# Fitting a nanobody to a bacterial nucleotidyl transferase domain

A surface that mixes acidic side chains, exposed loop backbone and hydrophobic patches poses a chemical problem: a binder must compensate each polar group for the water it displaces while also fitting the nonpolar contours. Here that surface belongs to a bacterial polymerase nucleotidyl transferase domain-containing protein, and the binder is a 121-residue nanobody (VHH).

Target sequence: MRPSEALSMHRARIREIALSHHVSGVRVFGSASRGEDGIDSDLDLLVEPTAQTTLMDIGAIRYELRTLLGIEVDVLTPAGLPLKFRDRVLREAVPL

Starting nanobody: QVQLVESGGGLVQAGGSLRLSCAASGFTVSTAIMGWYRQAPGKQRELVAAINTQGKIFYADFVKGRFTISRGNAKNTVYLQMNSLSVEDTAVYYCATKIREPGRPTSTRYWGQGTQVTVSS

The predicted pose of the binder on its target:
């Protein structure tokens, strides 16, 4: 299953899992957001942290989504994005 | 340094078998998605098989149950067992991976140099 197919089939569940871990929003970026992904692509997610968000929350989102979907999932925050790519990724990212 | 080294290619008669090996260094094969690709002359490189970090496997439709991808974690190596080969399987076979690197927002793809498989009729 390609990441873009996983998004199409499981959008609401993906959003529900992410939001259950103290984040205020979830967006998709990278090849899956453009429909340019393949079987060996990651699902790249950007989550908006709150004052309560910890690294354990980020890890839990990643683990639970990998388990649900059976694909590679990466979860980043805006502050975790490399500075030289941050503006581009933030413009590219699409809300779930 | 990430490095992938393919071996096991060669000349084989139609209906025969080959086992390709991909020895990896600079990372652990169980921590990355691993794949086999092939490219015939004048054609685009195409995915043959992939195995992800959870052990979930994908095969291209043209494989039709003839090939098996596996990992040998003790040897840090990925294999492609190829059975019932036909002339259409003639190609250079590449091992590939995607590695998450510091300072990049998405994973980087790495390729081996490839190993030639030639199937004679």
């Amino acid at each position: 299953m390609r990441p873009s197919e996983a998004l199409s089939m499981h959008r609401a569940r993906i959003r529900e899992i992410a939001l259950s871990h103290h984040v205020s929003g979830v967006r998709v970026f990278g090849s899956a957001s453009r429909g340019e992904d393949g079987i060996d692509s990651d699902l790249d997610l950007l989550v908006e942290p709150t004052a309560q968000t910890t690294l354990m929350d980020i890890g839990a989102i990643r683990y639970e989504l990998r388990t649900l979907l059976g694909i590679e999932v990466d979860v980043l925050t805006p502050a975790g994005l490399p500075l030289k790519f941050r503006d581009r990724v933030l413009r590219e990212a699409v809300p779930l | 340094q990430v490095q992938l080294v393919e071996s096991g290619g060669g000349l084989v008669q139609a209906g025969g078998s080959l086992r390709l090996s991909c020895a990896a260094s600079g990372f652990t094969v169980s921590t990355a998605i691993m794949g086999w690709y092939r490219q015939a002359p004048g054609k685009q490189r195409e995915l043959v098989a992939a195995i992800n970090t959870q052990g979930k496997i994908f095969y291209a439709d043209f494989v039709k149950g003839r090939f098996t991808i596996s990992r040998g974690n003790a040897k840090n190596t990925v294999y492609l067992q190829m059975n019932s080969l036909s002339v259409e399987d003639t190609a250079v076979y590449y091992c590939a991976t995607k590695i998450r690197e510091p300072g990049r927002p998405t994973s980087t793809r790495y390729w081996g140099q490839g190993t030639q498989v030639t199937v004679s009729s």

Every structure described here, and every gain, loss or lack of change in binding, is a computational estimate rather than a measurement. Residues are numbered sequentially along each chain, not by an antibody scheme. All replacements are in the binder, and each variant is built from and compared with the working design, the best one up to that point.

## 1. F58Y

The binder's F58, in CDR2, rests against target I39. Does F58Y make this a better or a worse binder?

A better binder, by prediction, and F58Y enters the working design. Y58 still rests against I39, while binder R100 loses its salt bridge to target D42. Tyrosine keeps the aromatic ring and adds a hydroxyl that may suit a partly exposed position, but the contacts do not explain the gain.

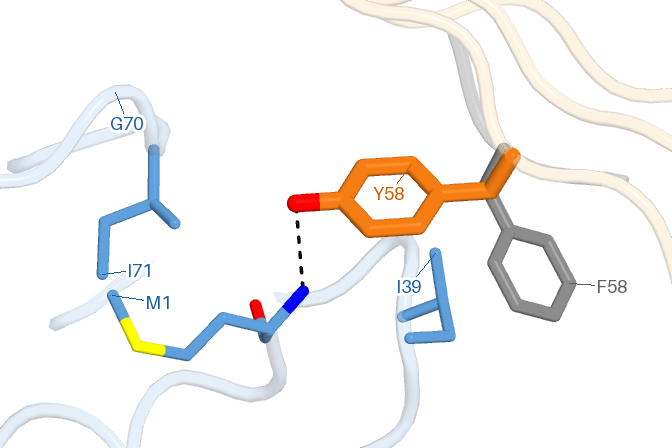
F58Y, with the old side chain in gray, the new one in orange, and target residues M1, I39, G70 and I71 in blue. Each close-up shows one of several predicted models, with close polar atoms joined by dashes; the description keeps to bonds found in a majority of the models.

## 2. P105F

In CDR3, P105 sits against a hydrophobic patch formed by target P82, F85 and V89. Does P105F leave binding better or worse than in the working design?

Far worse in the prediction, so proline stays. The variant cannot be placed reliably on the target, leaving no contacts to interpret. Phenylalanine may be too bulky here, or the loop may depend on proline's restricted backbone.

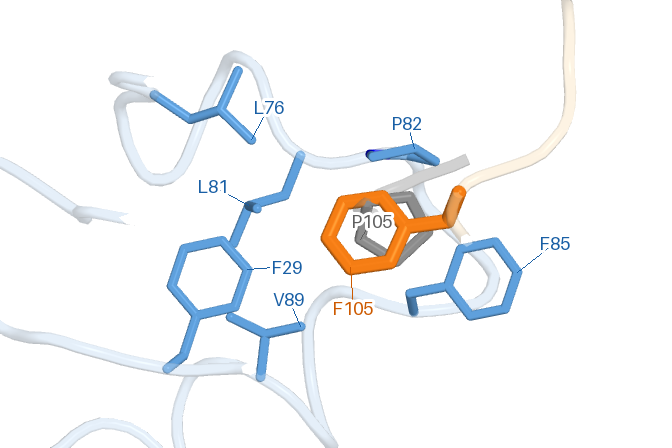
P105F with target F29, L76, L81, P82, F85 and V89.

## 3. R104S

The neighboring CDR3 residue, R104, only grazes target P82 and F85. Is R104S likely to strengthen binding?

No, it is predicted to weaken it, and arginine is retained. S104 lies against F85, but the binder shifts. Binder I33, Q54 and K98 gain contacts with target E72, I71 and D40, respectively. Meanwhile, binder R100 and T106 lose their packing against target D74 and F29, and binder S107 loses its hydrogen bond to target D42. A large side chain at 104 may help keep CDR3 seated.

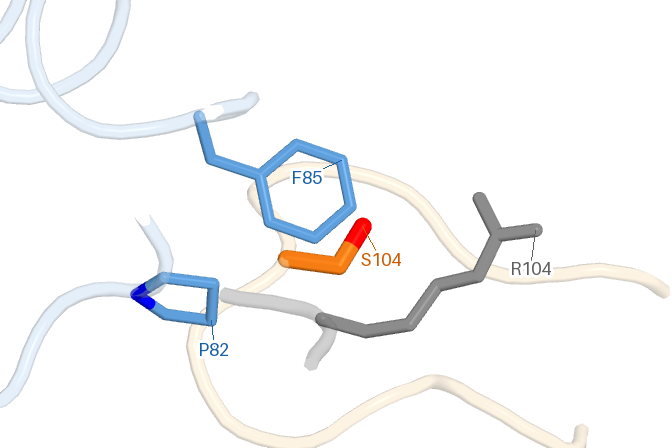
R104S with target P82 and F85.

## 4. Q54L and K98R

Q54 in CDR2 leans on target R66 and hydrogen-bonds to its backbone, while K98 in CDR3 just reaches target D40 and S41. Is binding diminished in the variant with Q54L and K98R?

No, predicted binding is enhanced, and both replacements are carried forward. L54 gives up the hydrogen bond but lies against target R66 and G70. R98 presses against D40, forming a salt bridge with its side chain and a hydrogen bond with its backbone. Binder T53 also gains a hydrogen bond to R66. Arginine's reach and leucine's nonpolar surface could both help, but their contributions cannot be separated.

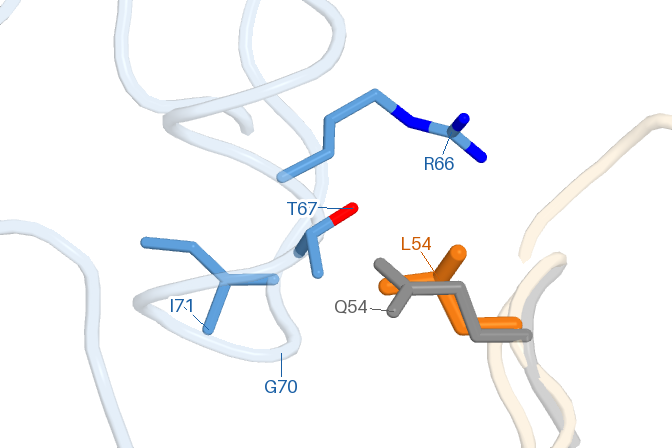
Q54L with target R66, T67, G70 and I71.

## 5. I33R and R98H

I33 in CDR1 touches target D40, which binder R98 holds through a salt bridge and a hydrogen bond. Would you expect I33R with R98H to give a better or a worse binder?

A much worse binder, as computed, and neither is kept. R33 forms a salt bridge with target D42 and contacts target E72. H98 touches D40 without arginine's polar bonds, as might be expected of a shorter, mostly uncharged side chain. The new salt bridge apparently cannot offset what the pair gives up around D40.

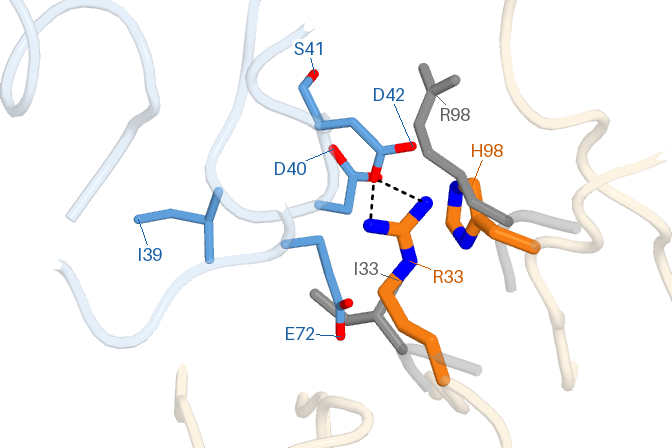
I33R and R98H with target I39, D40, S41, D42 and E72.

## 6. K56A

K56 in CDR2 lies over G70 in a target loop. Does K56A leave the nanobody binding better or worse?

Worse, according to the prediction, so lysine remains. A56 scarcely reaches G70, and binder R98 loses its salt bridge to target D40. Lysine's long hydrocarbon stem probably covers this loop in a way that a methyl group cannot.

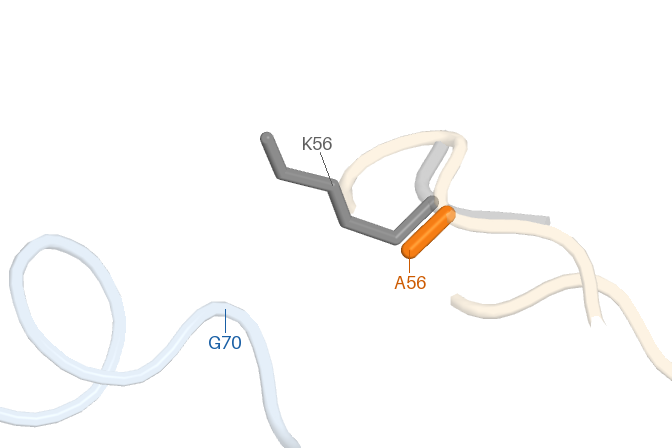
K56A with target G70.

## 7. T106I

T106 in CDR3 rests against target F29. Is T106I likely to strengthen binding?

No, modelled binding weakens sharply, and threonine stays. I106 still meets F29, so the contacts leave the loss unexplained. The larger side chain may crowd the site, or threonine's hydroxyl may be better suited to the nearby target D44.

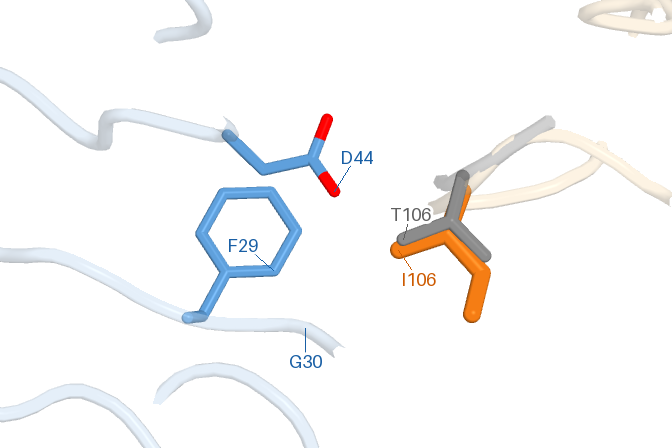
T106I with target F29, G30 and D44.

## 8. Y58L and P105Y

Binder Y58 covers target I39, and binder P105 meets target P82, F85 and V89. Is binding diminished when Y58L and P105Y are combined?

Yes, it is predicted to be greatly diminished, and the pair is dropped. No dependable arrangement of the complex emerges. The resemblance to P105F suggests that an aromatic ring fits poorly at 105, although losing the ring at 58 may add to the cost.

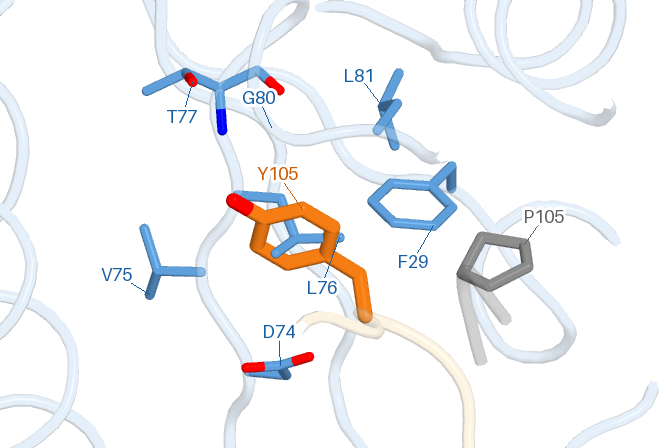
P105Y, laid onto the earlier design's pose, with target residues including F29, D74, L76 and L81.

## 9. Y58W and R98S

The binder's Y58 and R98 engage adjacent target loop residues, I39 by packing and D40 largely by polar bonds. Do Y58W and R98S make a better or a worse binder?

A worse binder, by prediction, so the working design stands. W58 maintains contact with I39, but S98 hardly reaches D40. Losing arginine's charge and length is a plausible cause, though tryptophan's own effect is not isolated.

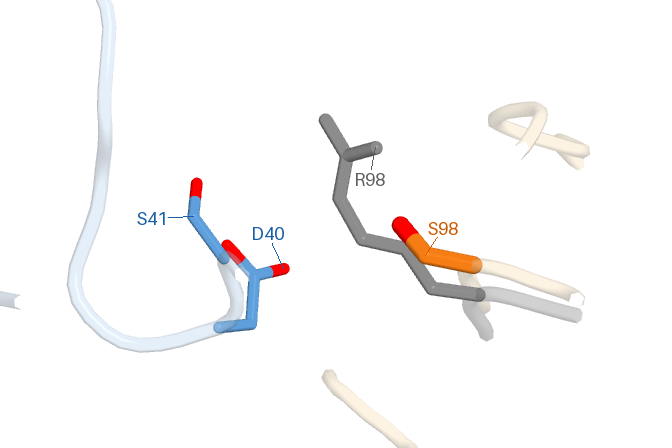
R98S with target D40 and S41.

## 10. I33V and R109D

Target D40 touches binder I33 and forms a salt bridge with R109 in CDR3. Do I33V and R109D leave binding better or worse than in the working design?

Far worse, as modelled, and both are discarded. The binder's position on the target becomes uncertain. Aspartate at 109 would probably repel D40, and any additional effect of the smaller valine is unknown.

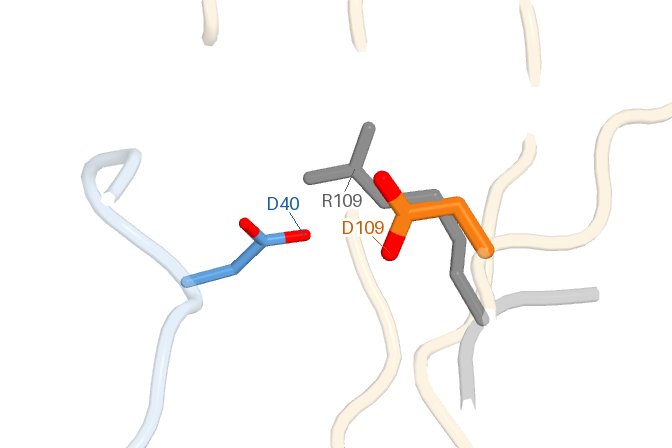
R109D with target D40.

## 11. I33A and R100K

Binder I33 contacts target D40, while R100 in CDR3 lies against target D74 and forms a salt bridge with it. Is I33A with R100K likely to strengthen binding?

No, the pair is expected to weaken it greatly and is not kept. A33 has no consistent target contact. K100 preserves the salt bridge but loses the packing against D74. Since charge is conserved, lost shape complementarity at either position, or both, seems the likelier cause.

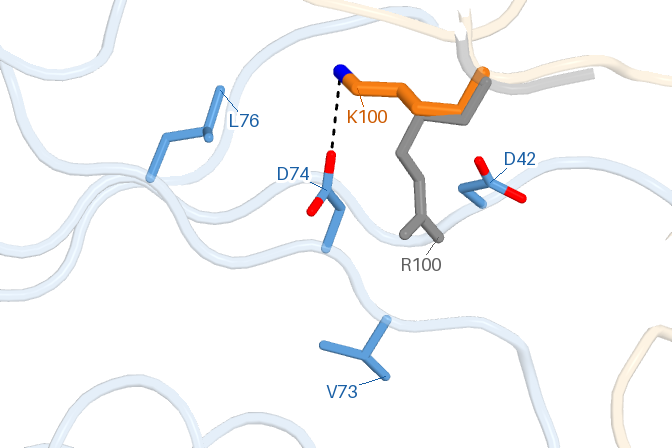
R100K with target D42, V73, D74 and L76.

## 12. I33H

Binder I33 presents a branched, nonpolar side chain to target D40. Is binding diminished in the I33H variant?

Yes, computed binding falls steeply, and isoleucine stays. H33 only brushes D40. Binder L47 gains contact with D40, binder R98 trades its packing there for a salt bridge to target D42, and binder T106 loses contact with target F29. This single replacement shows that position 33 matters in its own right, perhaps because a flat, polar ring cannot support the surrounding fit as isoleucine does.

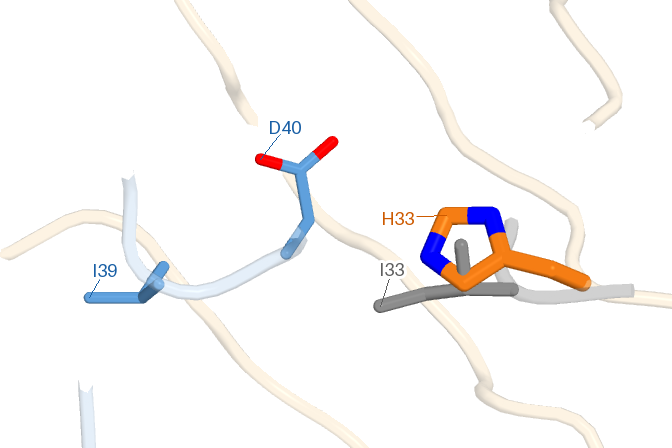
I33H with target I39 and D40.

## 13. N52D

N52 in CDR2 hydrogen-bonds to the backbone of target G70. Does N52D turn the nanobody into a better or a worse binder?

A far worse binder, in the prediction, so asparagine is retained. The variant has no trustworthy bound structure. Aspartate is similar in size but cannot donate a hydrogen bond to a backbone carbonyl, and it would bring negative charge near target E72. Either could account for the loss.

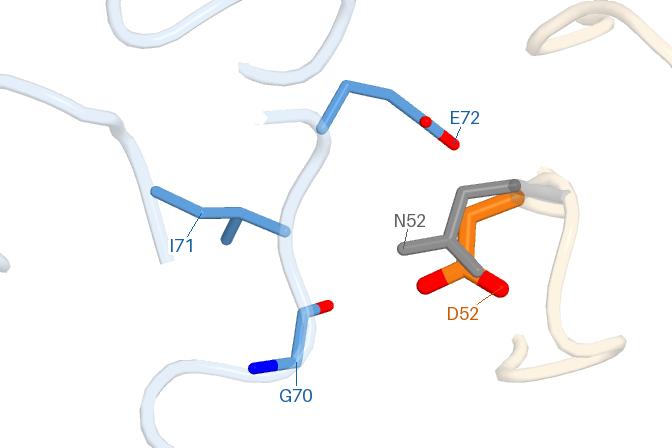
N52D, laid onto the earlier design's pose, with target G70, I71 and E72.

## 14. R104Y

Binder R104 makes only glancing contact with target P82 and F85. Does R104Y leave binding better or worse?

Neither: predicted binding looks about equal, and the working design keeps arginine. Y104 settles against F85 without a clear benefit. Taken with R104S, this suggests that size matters more than positive charge at 104.

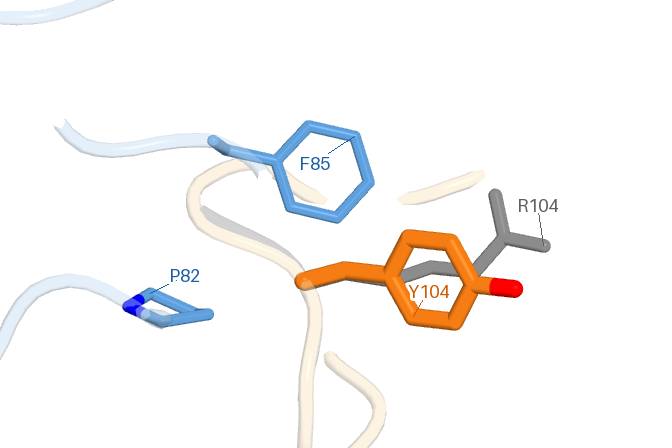
R104Y with target P82 and F85.

## 15. T53S and T108V

T53 in CDR2 hydrogen-bonds to target R66 and E72 and also rests against E72, whereas T108 in CDR3 has no lasting target contact. Are T53S and T108V likely to strengthen binding?

Yes, predicted binding improves, and both join the working design. S53 keeps the hydrogen bonds, including that from its backbone to E72, but gives up the packing. V108 also lacks a steady partner on the target. Elsewhere, binder R104 closes against target F85, and binder T106 gains contact with target D44. The pair may let the loops settle more favorably, though neither replacement can be credited alone.

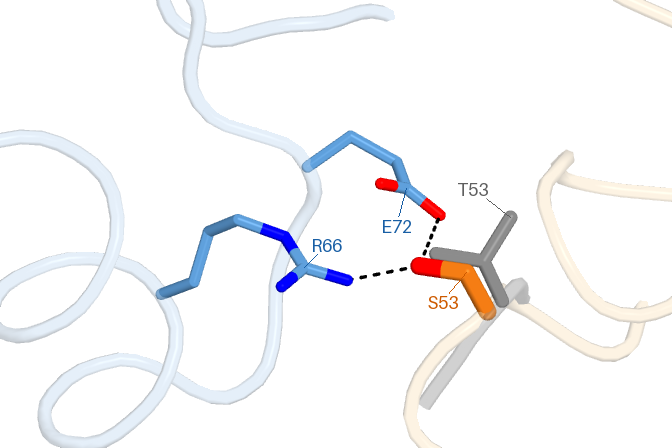
T53S with target R66 and E72.

## 16. I33F and R104S

Binder I33 touches target D40, and binder R104 now lies against target F85. Is binding diminished in the variant with I33F and R104S?

Yes, it is diminished in the model, and neither is adopted. F33 keeps contact with D40, while S104 only skims target P82 and F85. Binder R98 gains a salt bridge to target D42, and binder T106 loses contact with target D44. The decline fits the earlier result for R104S, so phenylalanine's part remains unclear.

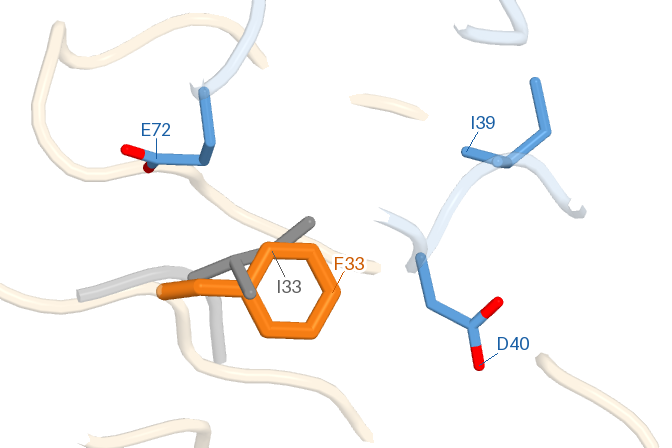
I33F with target I39, D40 and E72.

## 17. G103L and S107N

In CDR3, G103 lightly touches target P82 and F85, and S107 hydrogen-bonds to target D42. Would G103L with S107N give a better or a worse binder?

A much worse binder, as computed, so the working design is unchanged. L103 remains at the edge of the patch and N107 still bonds to D42, but binder P105 loses contact with P82. These modest changes hardly explain so large a drop. The loop may need glycine's backbone freedom, serine's small size, or both.

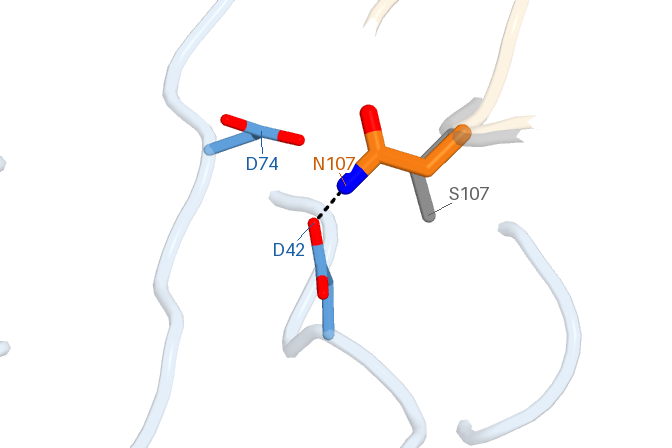
S107N with target D42 and D74.

## 18. T106K and S107H

Binder T106 contacts target F29 and D44, beside the hydrogen bond from binder S107 to target D42. Do T106K and S107H leave binding better or worse?

Far worse, by prediction, and both are set aside. No reliable binding geometry is found. Lysine might seem well matched to the nearby acids, but these larger side chains probably crowd a closely fitted stretch of CDR3.

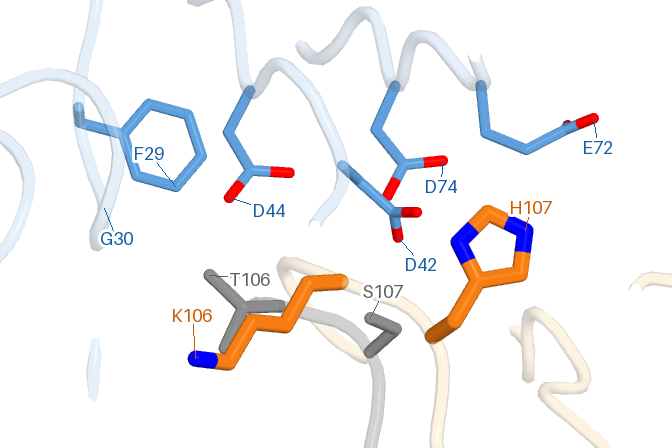
T106K and S107H with target F29, G30, D42, D44, E72 and D74.

## What the predictions favor

The best design overall is variant 15, which carries T53S, Q54L, F58Y, K98R and T108V. It is predicted to bind far better than the starting nanobody, and its interface is modelled with confidence.

Final sequence: QVQLVESGGGLVQAGGSLRLSCAASGFTVSTAIMGWYRQAPGKQRELVAAINSLGKIYYADFVKGRFTISRGNAKNTVYLQMNSLSVEDTAVYYCATRIREPGRPTSVRYWGQGTQVTVSS

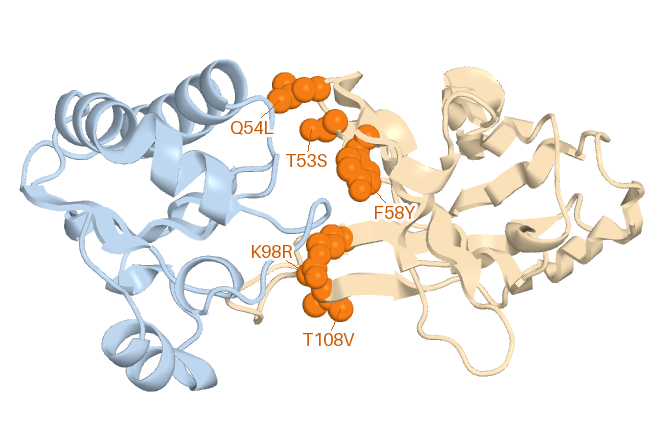
The whole final complex, with the target in pale blue, the binder in pale orange, and side chains that differ from the start as orange spheres.

Around target D40, the predictions favor long, positive side chains supported by close packing. Binder R98 and R109 supply salt bridges, framework Y37 a hydrogen bond, and I33 a branched nonpolar surface. Next door, target I39 is covered by framework L47 and binder Y58, where tyrosine is preferred to phenylalanine.

From target R66 to E72, they favor a CDR2 that combines neutral hydrogen-bonding groups, N52 and S53, with the hydrocarbon surfaces of L54 and K56.

In CDR3, compact residues fare best where the fit appears tight: P105 on the target's P82, F85 and V89 patch, T106 against target F29 and D44, and S107 bonded to target D42. Binder position 104 accepts a large side chain, either arginine or tyrosine. Binder R100 ends up against target L76, so its earlier salt bridges appear dispensable.

The predictions argue against aspartate at binder position 52, histidine at 33, an aromatic ring at 105, isoleucine at 106, and short side chains at 56 or 104. Paired replacements also caution, less directly, against an acid at 109, giving up arginine at 98, and added bulk at 103 or 107. On this acidic surface, positive charge seems to help only where the side chain carrying it also fits.